Mutational analysis of a minibinder against a Paraprevotella conserved domain protein

A glutamate in a loop marks one edge of the binding site on this conserved domain protein from Paraprevotella, its charge standing out beside a surface rich in methionine and leucine. The binder is a 65-residue miniprotein that meets this surface with two helices. All structures and binding outcomes described here come from computation, and none has been tested by experiment.

Target sequence: MNMKKLFTLLLFCASLTQGYAMNAASTGSKASKEYTDKLVVTINGESSPEQTTKITVETPKDGIMNITLPNFCLSAGEDMMYVGTIKVNEIPLTASGLYNTFTTNQTIQIEAGDIPIEGMWLGPMLGDVPLQMVGKISDDKFYTTIDIEMVLLGQTIHVVFGTDDFGSSIHSALSEKQMQTTNVYTLQGILVKGNVEKAHALDGLQKGIYIVDGKKVIKK

Starting binder sequence: SPEKERKIEELEEFIKQLTKHIAKYEGKLREETSPGNKKRYRKVIRMNKRVRAQVKEELERVKAQ

Here is the predicted structure of the unmutated complex.
Amino acid sequence: MNMKKLFTLLLFCASLTQGYAMNAASTGSKASKEYTDKLVVTINGESSPEQTTKITVETPKDGIMNITLPNFCLSAGEDMMYVGTIKVNEIPLTASGLYNTFTTNQTIQIEAGDIPIEGMWLGPMLGDVPLQMVGKISDDKFYTTIDIEMVLLGQTIHVVFGTDDFGSSIHSALSEKQMQTTNVYTLQGILVKGNVEKAHALDGLQKGIYIVDGKKVIKK
Amino acid sequence: SPEKERKIEELEEFIKQLTKHIAKYEGKLREETSPGNKKRYRKVIRMNKRVRAQVKEELERVKAQ
Repeated sequence: MNMKKLFTLLLFCASLTQGYAMNAASTGSKASKEYTDKLVVTINGESSPEQTTKITVETPKDGIMNITLPNFCLSAGEDMMYVGTIKVNEIPLTASGLYNTFTTNQTIQIEAGDIPIEGMWLGPMLGDVPLQMVGKISDDKFYTTIDIEMVLLGQTIHVVFGTDDFGSSIHSALSEKQMQTTNVYTLQGILVKGNVEKAHALDGLQKGIYIVDGKKVIKK
Repeated sequence: SPEKERKIEELEEFIKQLTKHIAKYEGKLREETSPGNKKRYRKVIRMNKRVRAQVKEELERVKAQ
């Protein structure tokens, strides 16, 4: 009986904003930060297109965060289900080198959104909503998954915000910096060395003029 | 079980609120003359009817447990 139960989710807009509401958003608590990144919603193995959205993170005290995902909505074909604002509070943070990790399992009640819509915010009618968040956060990056159980709809929604590249990004950035590579060409555009360390790009070459990073470089 | 009965009550209340909201928008649609507004109201009605159908399916599943 589940073939037509599903909202086919194409998340059109996870966060709707109005220009007049921008002043109210500037009055955040201490240690409040907005993270802007791509959000993807998956229902029953079908994923929405990527959408840019904002999650607000507050740090009410050391090692604790609160998050707000405002004005969450789901698409079903050409139609929109307006869900509301998801707040998850008192999330414990665990230090992990250059970032913090977190895992939390909570039951929340979704709030109405704070922007005008045509229709009704359905989130407040969903009752108790179990959810799990797992992710990583630093000063400039926020990654989380959010698994939302809409019990009264018999539906679980998987949300991914950002990318889990904290370890990979640190490792990749360090590797690229250590190896900082370039190509070396002749003046005629013929490749002489590929993917070589920039500091030693001309080592072993005959005296002459080469092209490195699009610029003429003289081997003396 | 008391948890099953509470869930049934929540599902029935949700259906009641959706039905009230659908009826409100069906009334707005009947009085509306703008094609753009009519299209928006039809979308609201359609979405709330889809949600209500989903909630009704969940209600029947819970009753059958």

The binder's first helix runs from target Val151 and Leu152, past Met125 and Leu126, to the loop carrying the glutamate, Glu118. Its second helix returns from that loop across target Asp79, Met80 and Met81 to Leu153. Each mutant is built on and compared with the baseline, the best design up to that point, which at first is the starting binder.

(1) The first mutant combines Leu18Phe and Val44Thr. Leu18, in the first helix, only grazes target Met120 and Leu122, while Val44, in the second, rests against target Glu118 and Gly119. The predicted effect is strongly negative. No reliable binding arrangement emerges. The larger ring may crowd the interface, or the threonine hydroxyl may be poorly accommodated where a methyl group sat, but the two effects cannot be separated.

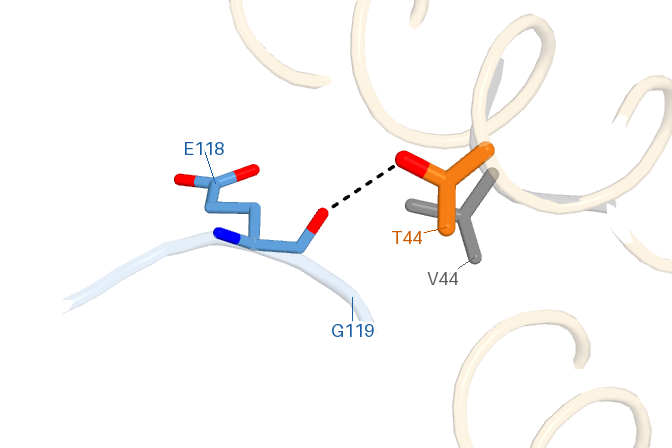
Val44Thr beside target Glu118 and Gly119, with the old side chain in gray, the new one in orange and target residues in blue. Dashes in these pictures mark polar contacts in a single prediction; a bond that most other predictions lack is treated as absent in the text.

(2) Val51Leu lengthens a second-helix side chain that sits among target Phe7, Met81 and Leu122. This mutant is expected to be a much weaker binder. Leucine keeps Leu122 and reaches Leu153 but leaves Phe7 and Met81, and more distant contacts with target Gly119 and Asp79 loosen. Since both side chains are hydrophobic, the likely problem is shape, with the extra carbon disturbing how the helices settle.

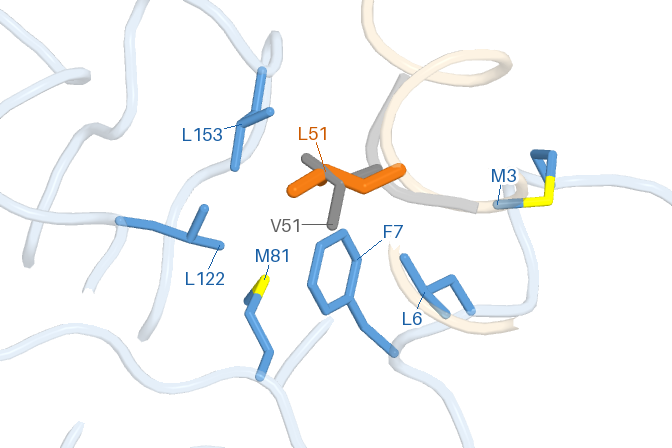
Val51Leu among target Phe7, Met81, Leu122 and Leu153.

(3) Near the end of the second helix, Glu58Tyr replaces an acidic residue that lies against target Leu152. The mutation is expected to reduce affinity sharply. Tyrosine retains Leu152 and adds target Gly154, while binder Arg46 stops packing against target Asp79. These modest changes do not readily explain so large a loss.

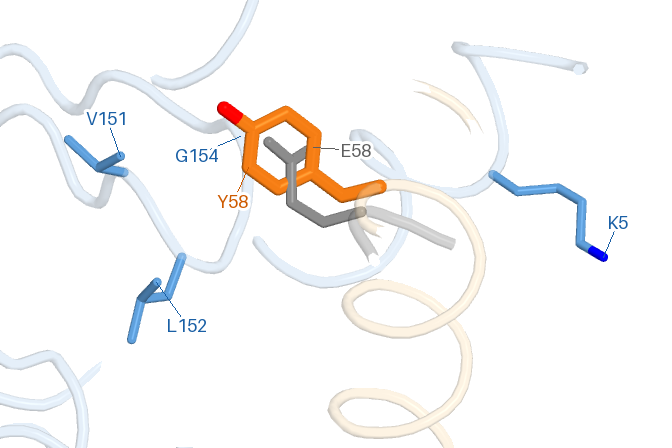
Glu58Tyr near target Val151, Leu152 and Gly154.

(4) Phe14Tyr and Tyr25Thr alter the first helix together. Phe14 contacts target Met125, Leu126 and Leu152, and Tyr25 lies over target Glu118 and Gly119, hydrogen bonding to the former and to the backbone of the latter. For this pair, the predicted effect is heavily negative. The binder shifts, Tyr14 keeps only Met125, and Thr25 makes no lasting contact. Binder Glu10 and Leu11 also leave target Leu152, although new contacts form with target Met80 and Met120. A hydroxyl in a nonpolar patch and a side chain too short to reach the loop are both plausible causes.

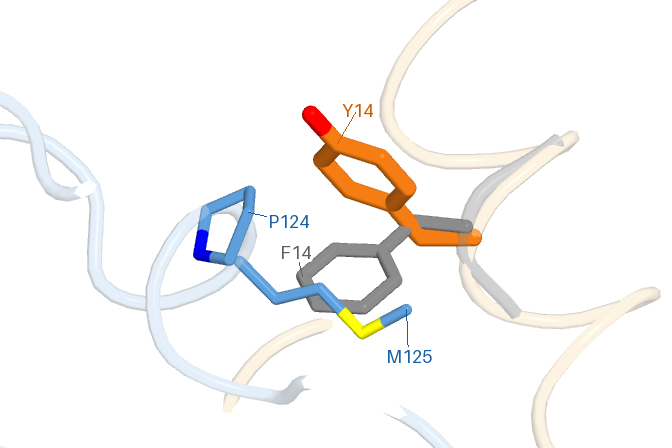
Phe14Tyr with target Pro124 and Met125, the old binder laid onto the new pose.

(5) Lys43Gln and Glu58Lys change two charges on the second helix. Lys43 is at the margin of target Glu78 and Asp79, and Glu58 touches target Leu152. A far weaker binder is expected. The model finds no dependable placement for it. Losing a positive charge near two acidic residues could matter, as could reversing the charge at position 58, and neither is tested alone.

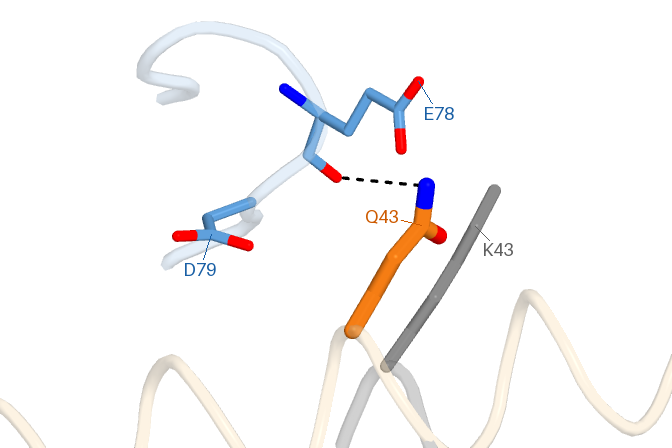
Lys43Gln beside target Glu78 and Asp79.

(6) Met47Gly removes a side chain in the middle of the second helix that spans target Ala76, Asp79, Met80 and Met81. Affinity is expected to fall steeply. The complex can no longer be modelled with confidence. Glycine offers nothing to cover this surface and also tends to destabilize helices, so both packing and fold may suffer.

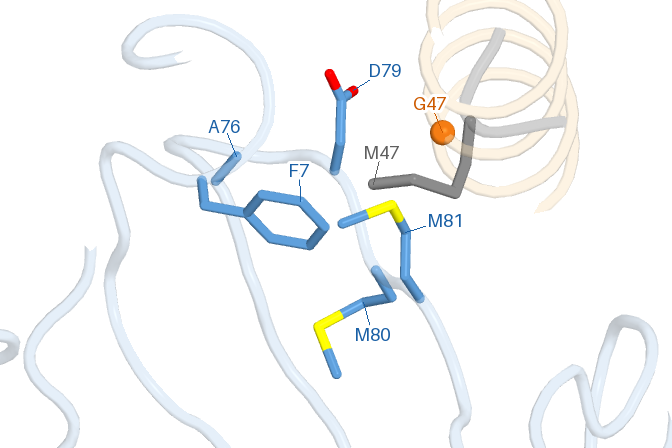
Met47Gly facing target Ala76, Asp79, Met80 and Met81.

(7) The next mutant pairs His21Asn with Met47Phe. His21, in the first helix, lies against target Gly119 and Met120, and Met47 covers target Ala76 and Asp79 through Met81. The predicted effect is markedly negative. Asn21 keeps the histidine's partners, whereas Phe47 trades Ala76 and Met80 for target Leu122. The binder moves, breaking the hydrogen bond from its Tyr25 to target Glu118. A rigid ring may fit less well than flexible methionine, though the asparagine could also contribute.

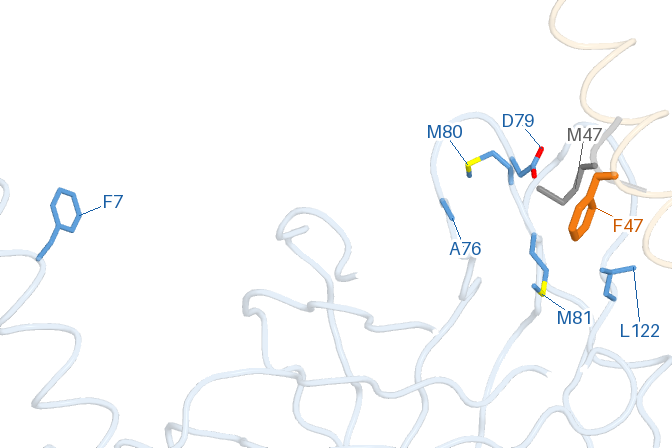
Met47Phe among target Ala76, Asp79, Met80, Met81 and Leu122.

(8) Arg50Asn shortens a second-helix residue that forms a salt bridge with target Asp79 and both touches target Ala76 and hydrogen bonds to its backbone. The predicted effect is essentially neutral, and the baseline is retained. Asparagine holds no consistent contact with the target, so the arginine's interactions appear dispensable here. Binder Arg46 also pairs with Asp79, which may make a second salt bridge redundant.

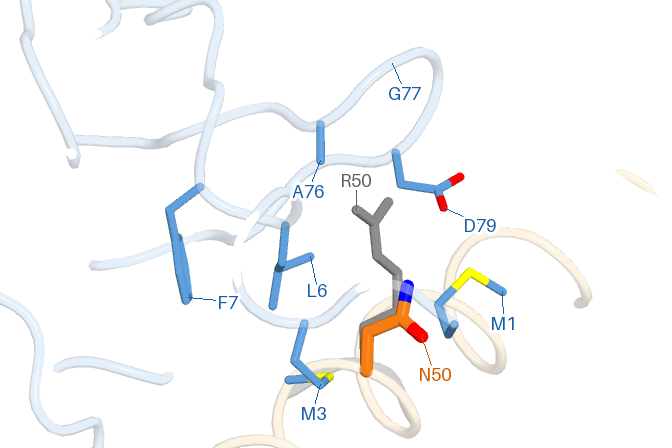
Arg50Asn near target Leu6, Ala76 and Asp79.

(9) Glu58Asp preserves the charge of the residue resting on target Leu152 while removing one methylene group. It is expected to reduce affinity greatly. No convincing bound structure is obtained. Negative charge alone is evidently insufficient, and the earlier tyrosine suggests that reach alone is too. Glutamate may suit the position by combining charge, length and a good tendency to form helix.

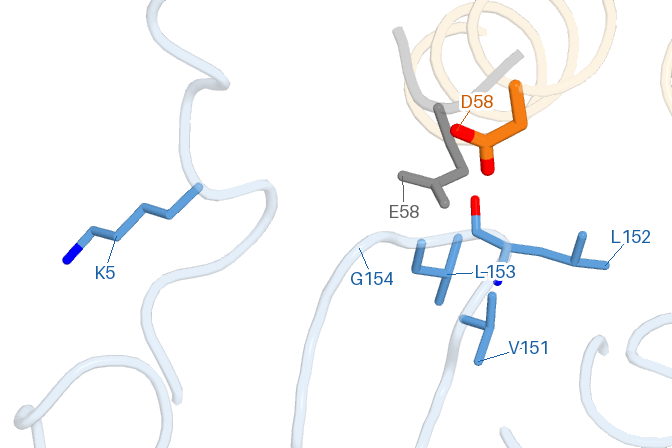
Glu58Asp near target Lys5, Leu152, Leu153 and Gly154.

(10) Arg40Tyr places an aromatic residue early in the second helix, where arginine forms a salt bridge with target Glu118. This mutant is expected to bind far more weakly. Its position on the target becomes uncertain. Tyrosine can donate a hydrogen bond but carries no positive charge, which suggests that the ion pair matters.

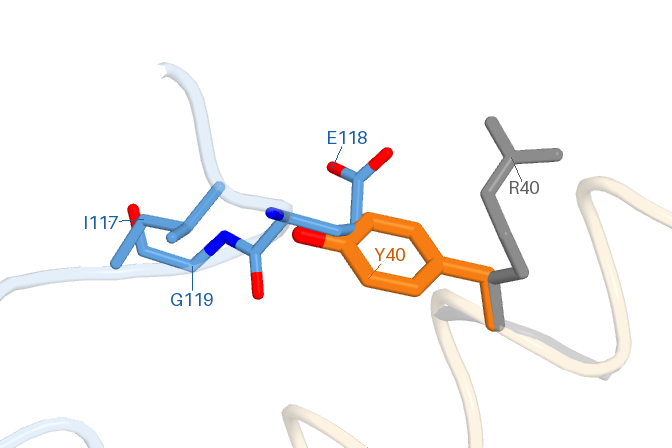
Arg40Tyr with target Ile117, Glu118 and Gly119, the mutant laid onto the earlier design's pose.

(11) Arg40Leu exchanges the same salt-bridging partner of target Glu118 for an aliphatic side chain. Here too the predicted effect is strongly negative. Again there is no well-defined complex. Leucine is smaller than tyrosine and favors helices, so the simplest explanation for both results is the missing charge. Unlike the salt bridge from Arg50, this one seems to anchor the binder.

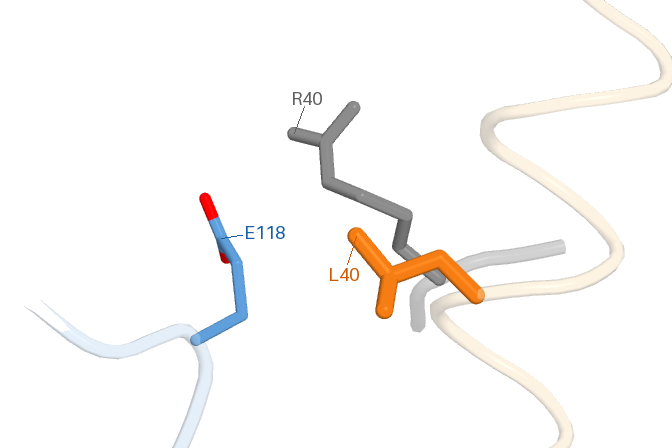
Arg40Leu opposite target Glu118.

(12) Met47Leu puts a branched side chain of similar size against target Ala76, Asp79, Met80 and Met81. The result is expected to be a considerably weaker binder. Leucine holds only Asp79 and Met81. Binder Glu57 gains target Met1, but packing is lost between binder Glu10 and target Leu152 and between binder Arg46 and target Asp79. Taken with the glycine and phenylalanine mutants, this suggests that position 47 needs methionine's long, unbranched shape.

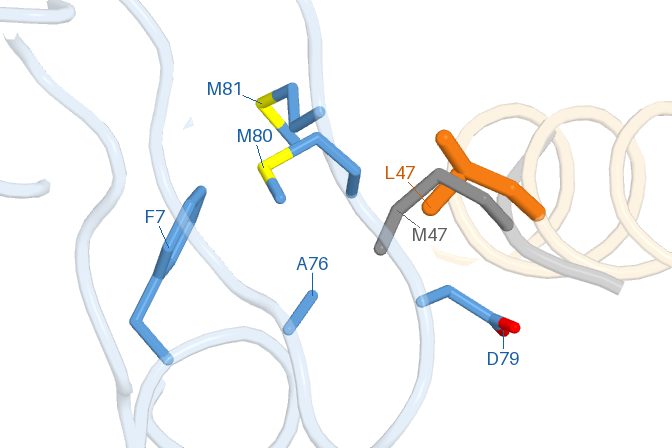
Met47Leu facing target Ala76, Asp79, Met80 and Met81.

(13) Phe14Met replaces the ring that meets target Met125, Leu126 and Leu152 with a flexible chain. A large reduction in affinity is expected. Methionine keeps all of these partners and binder Leu18 gains Met125, but binder Gln54 loses its hydrogen bond to the backbone of target Leu153. The contacts explain little, although a broad, rigid ring may fill the patch more completely.

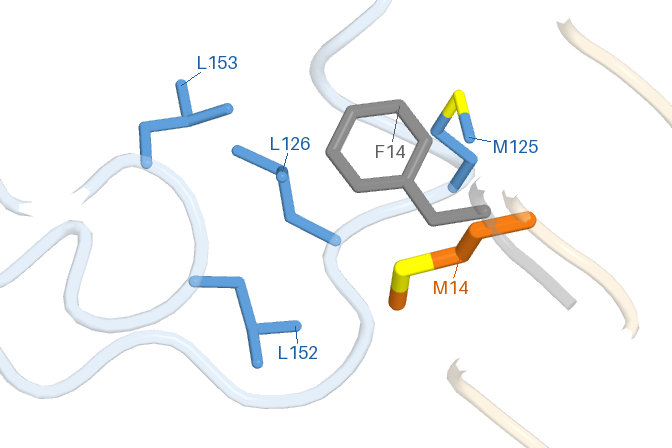
Phe14Met among target Met125, Leu126, Leu152 and Leu153.

(14) Glu10Lys reverses the charge of a first-helix residue that leans on target Leu152. The mutation is expected to enhance affinity. Lysine preserves that contact and forms a salt bridge with target Asp128. It probably turns repulsion between two acids into attraction, while its methylene groups still cover the leucine. This mutant becomes the baseline.

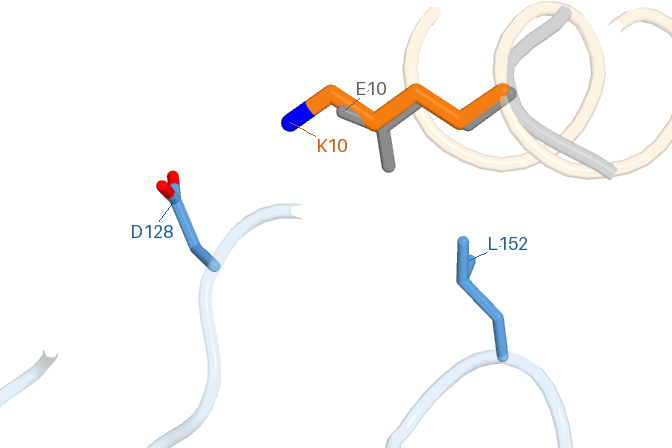
Glu10Lys beside target Asp128 and Leu152.

(15) On this baseline, Lys7Leu is combined with Phe14Tyr. Lys7, early in the first helix, touches target Val151, and Phe14 occupies the patch of target Met125, Leu126 and Leu152. The predicted effect is severely negative. The binder is displaced, with Leu7 now on target Gly119, and Tyr14 against target Met120 and Leu122 and hydrogen bonded to the backbones of target Tyr82 and Met120. Binder Lys10 leaves target Leu152, and binder Tyr25 loses its hydrogen bond to target Glu118. Both mutants containing Tyr14 change pose, hinting that the hydroxyl suits the original patch poorly, but each carries a second mutation.

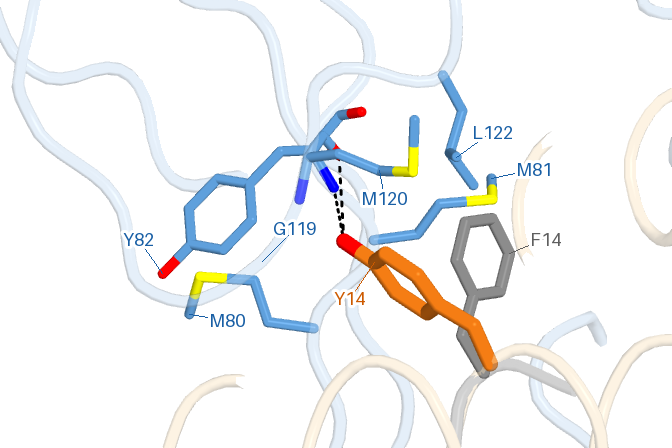
Phe14Tyr with target Tyr82, Met120 and Leu122, the old binder laid onto the new pose.

(16) Leu11Ser and Lys16Ala shrink two first-helix residues of the Lys10 baseline. Leu11 lies against target Leu152, whereas Lys16 has no persistent target contact. This mutant is expected to be a stronger binder. Ser11 only brushes Leu152 and Ala16 remains out of contact, yet binder Leu18 now engages target Leu122, and binder Val55 and Glu58 reach target Leu153. The smaller serine may let the helices settle closer, and alanine may stabilize the first helix, but neither can be credited individually. Both mutations are kept.

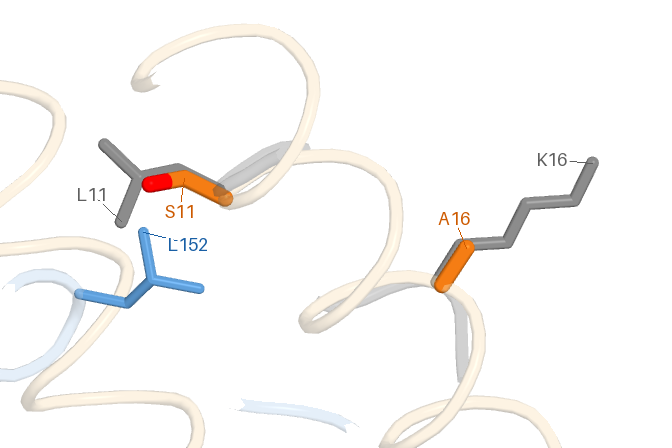
Leu11Ser and Lys16Ala, shown with target Leu152.

The best design overall carries Glu10Lys, Leu11Ser and Lys16Ala. It has a confidently modelled interface and is expected to be a much stronger binder than the starting design.

Final binder sequence: SPEKERKIEKSEEFIAQLTKHIAKYEGKLREETSPGNKKRYRKVIRMNKRVRAQVKEELERVKAQ

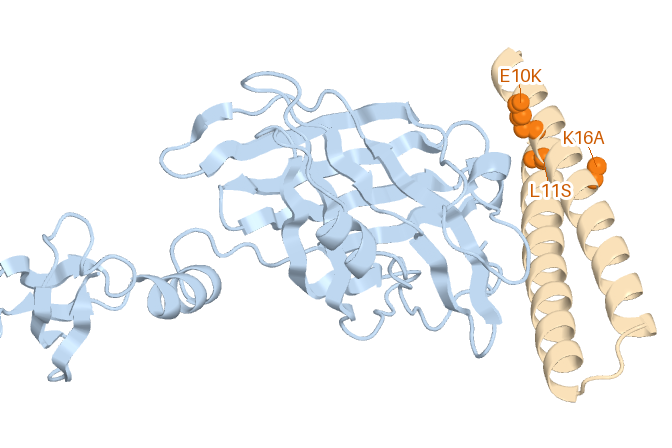
The final complex, with the target in pale blue, the binder in pale orange and the side chains that differ from the start as orange spheres.

The predictions favor a binder that holds the target's Glu118 loop at one end and its Leu152 and Leu153 at the other, with closely fitted nonpolar residues between. At the loop, binder position 40 needs a positive side chain such as arginine. Tyr25 and Val44 support that end, although each is changed only in a double mutant. In the center, the preferred binder residues are phenylalanine at 14 for target Met125, Leu126 and Leu152, methionine at 47 for target Asp79 through Met81, and compact valine at 51 for target Met81 and Leu122.

Around target Leu152, the predictions favor glutamate at binder position 58 and lysine at 10, though the lysine's salt bridge to target Asp128 is not a steady feature of the final model. Serine at 11 with alanine at 16 is favored as a pair, and position 50 tolerates asparagine in the starting design. The changes to avoid are removing the charge at 40, introducing tyrosine alongside other changes at 14, and assuming that similar residues are interchangeable: methionine at 14, leucine at 47 or 51, and aspartate at 58 are each predicted to weaken binding greatly.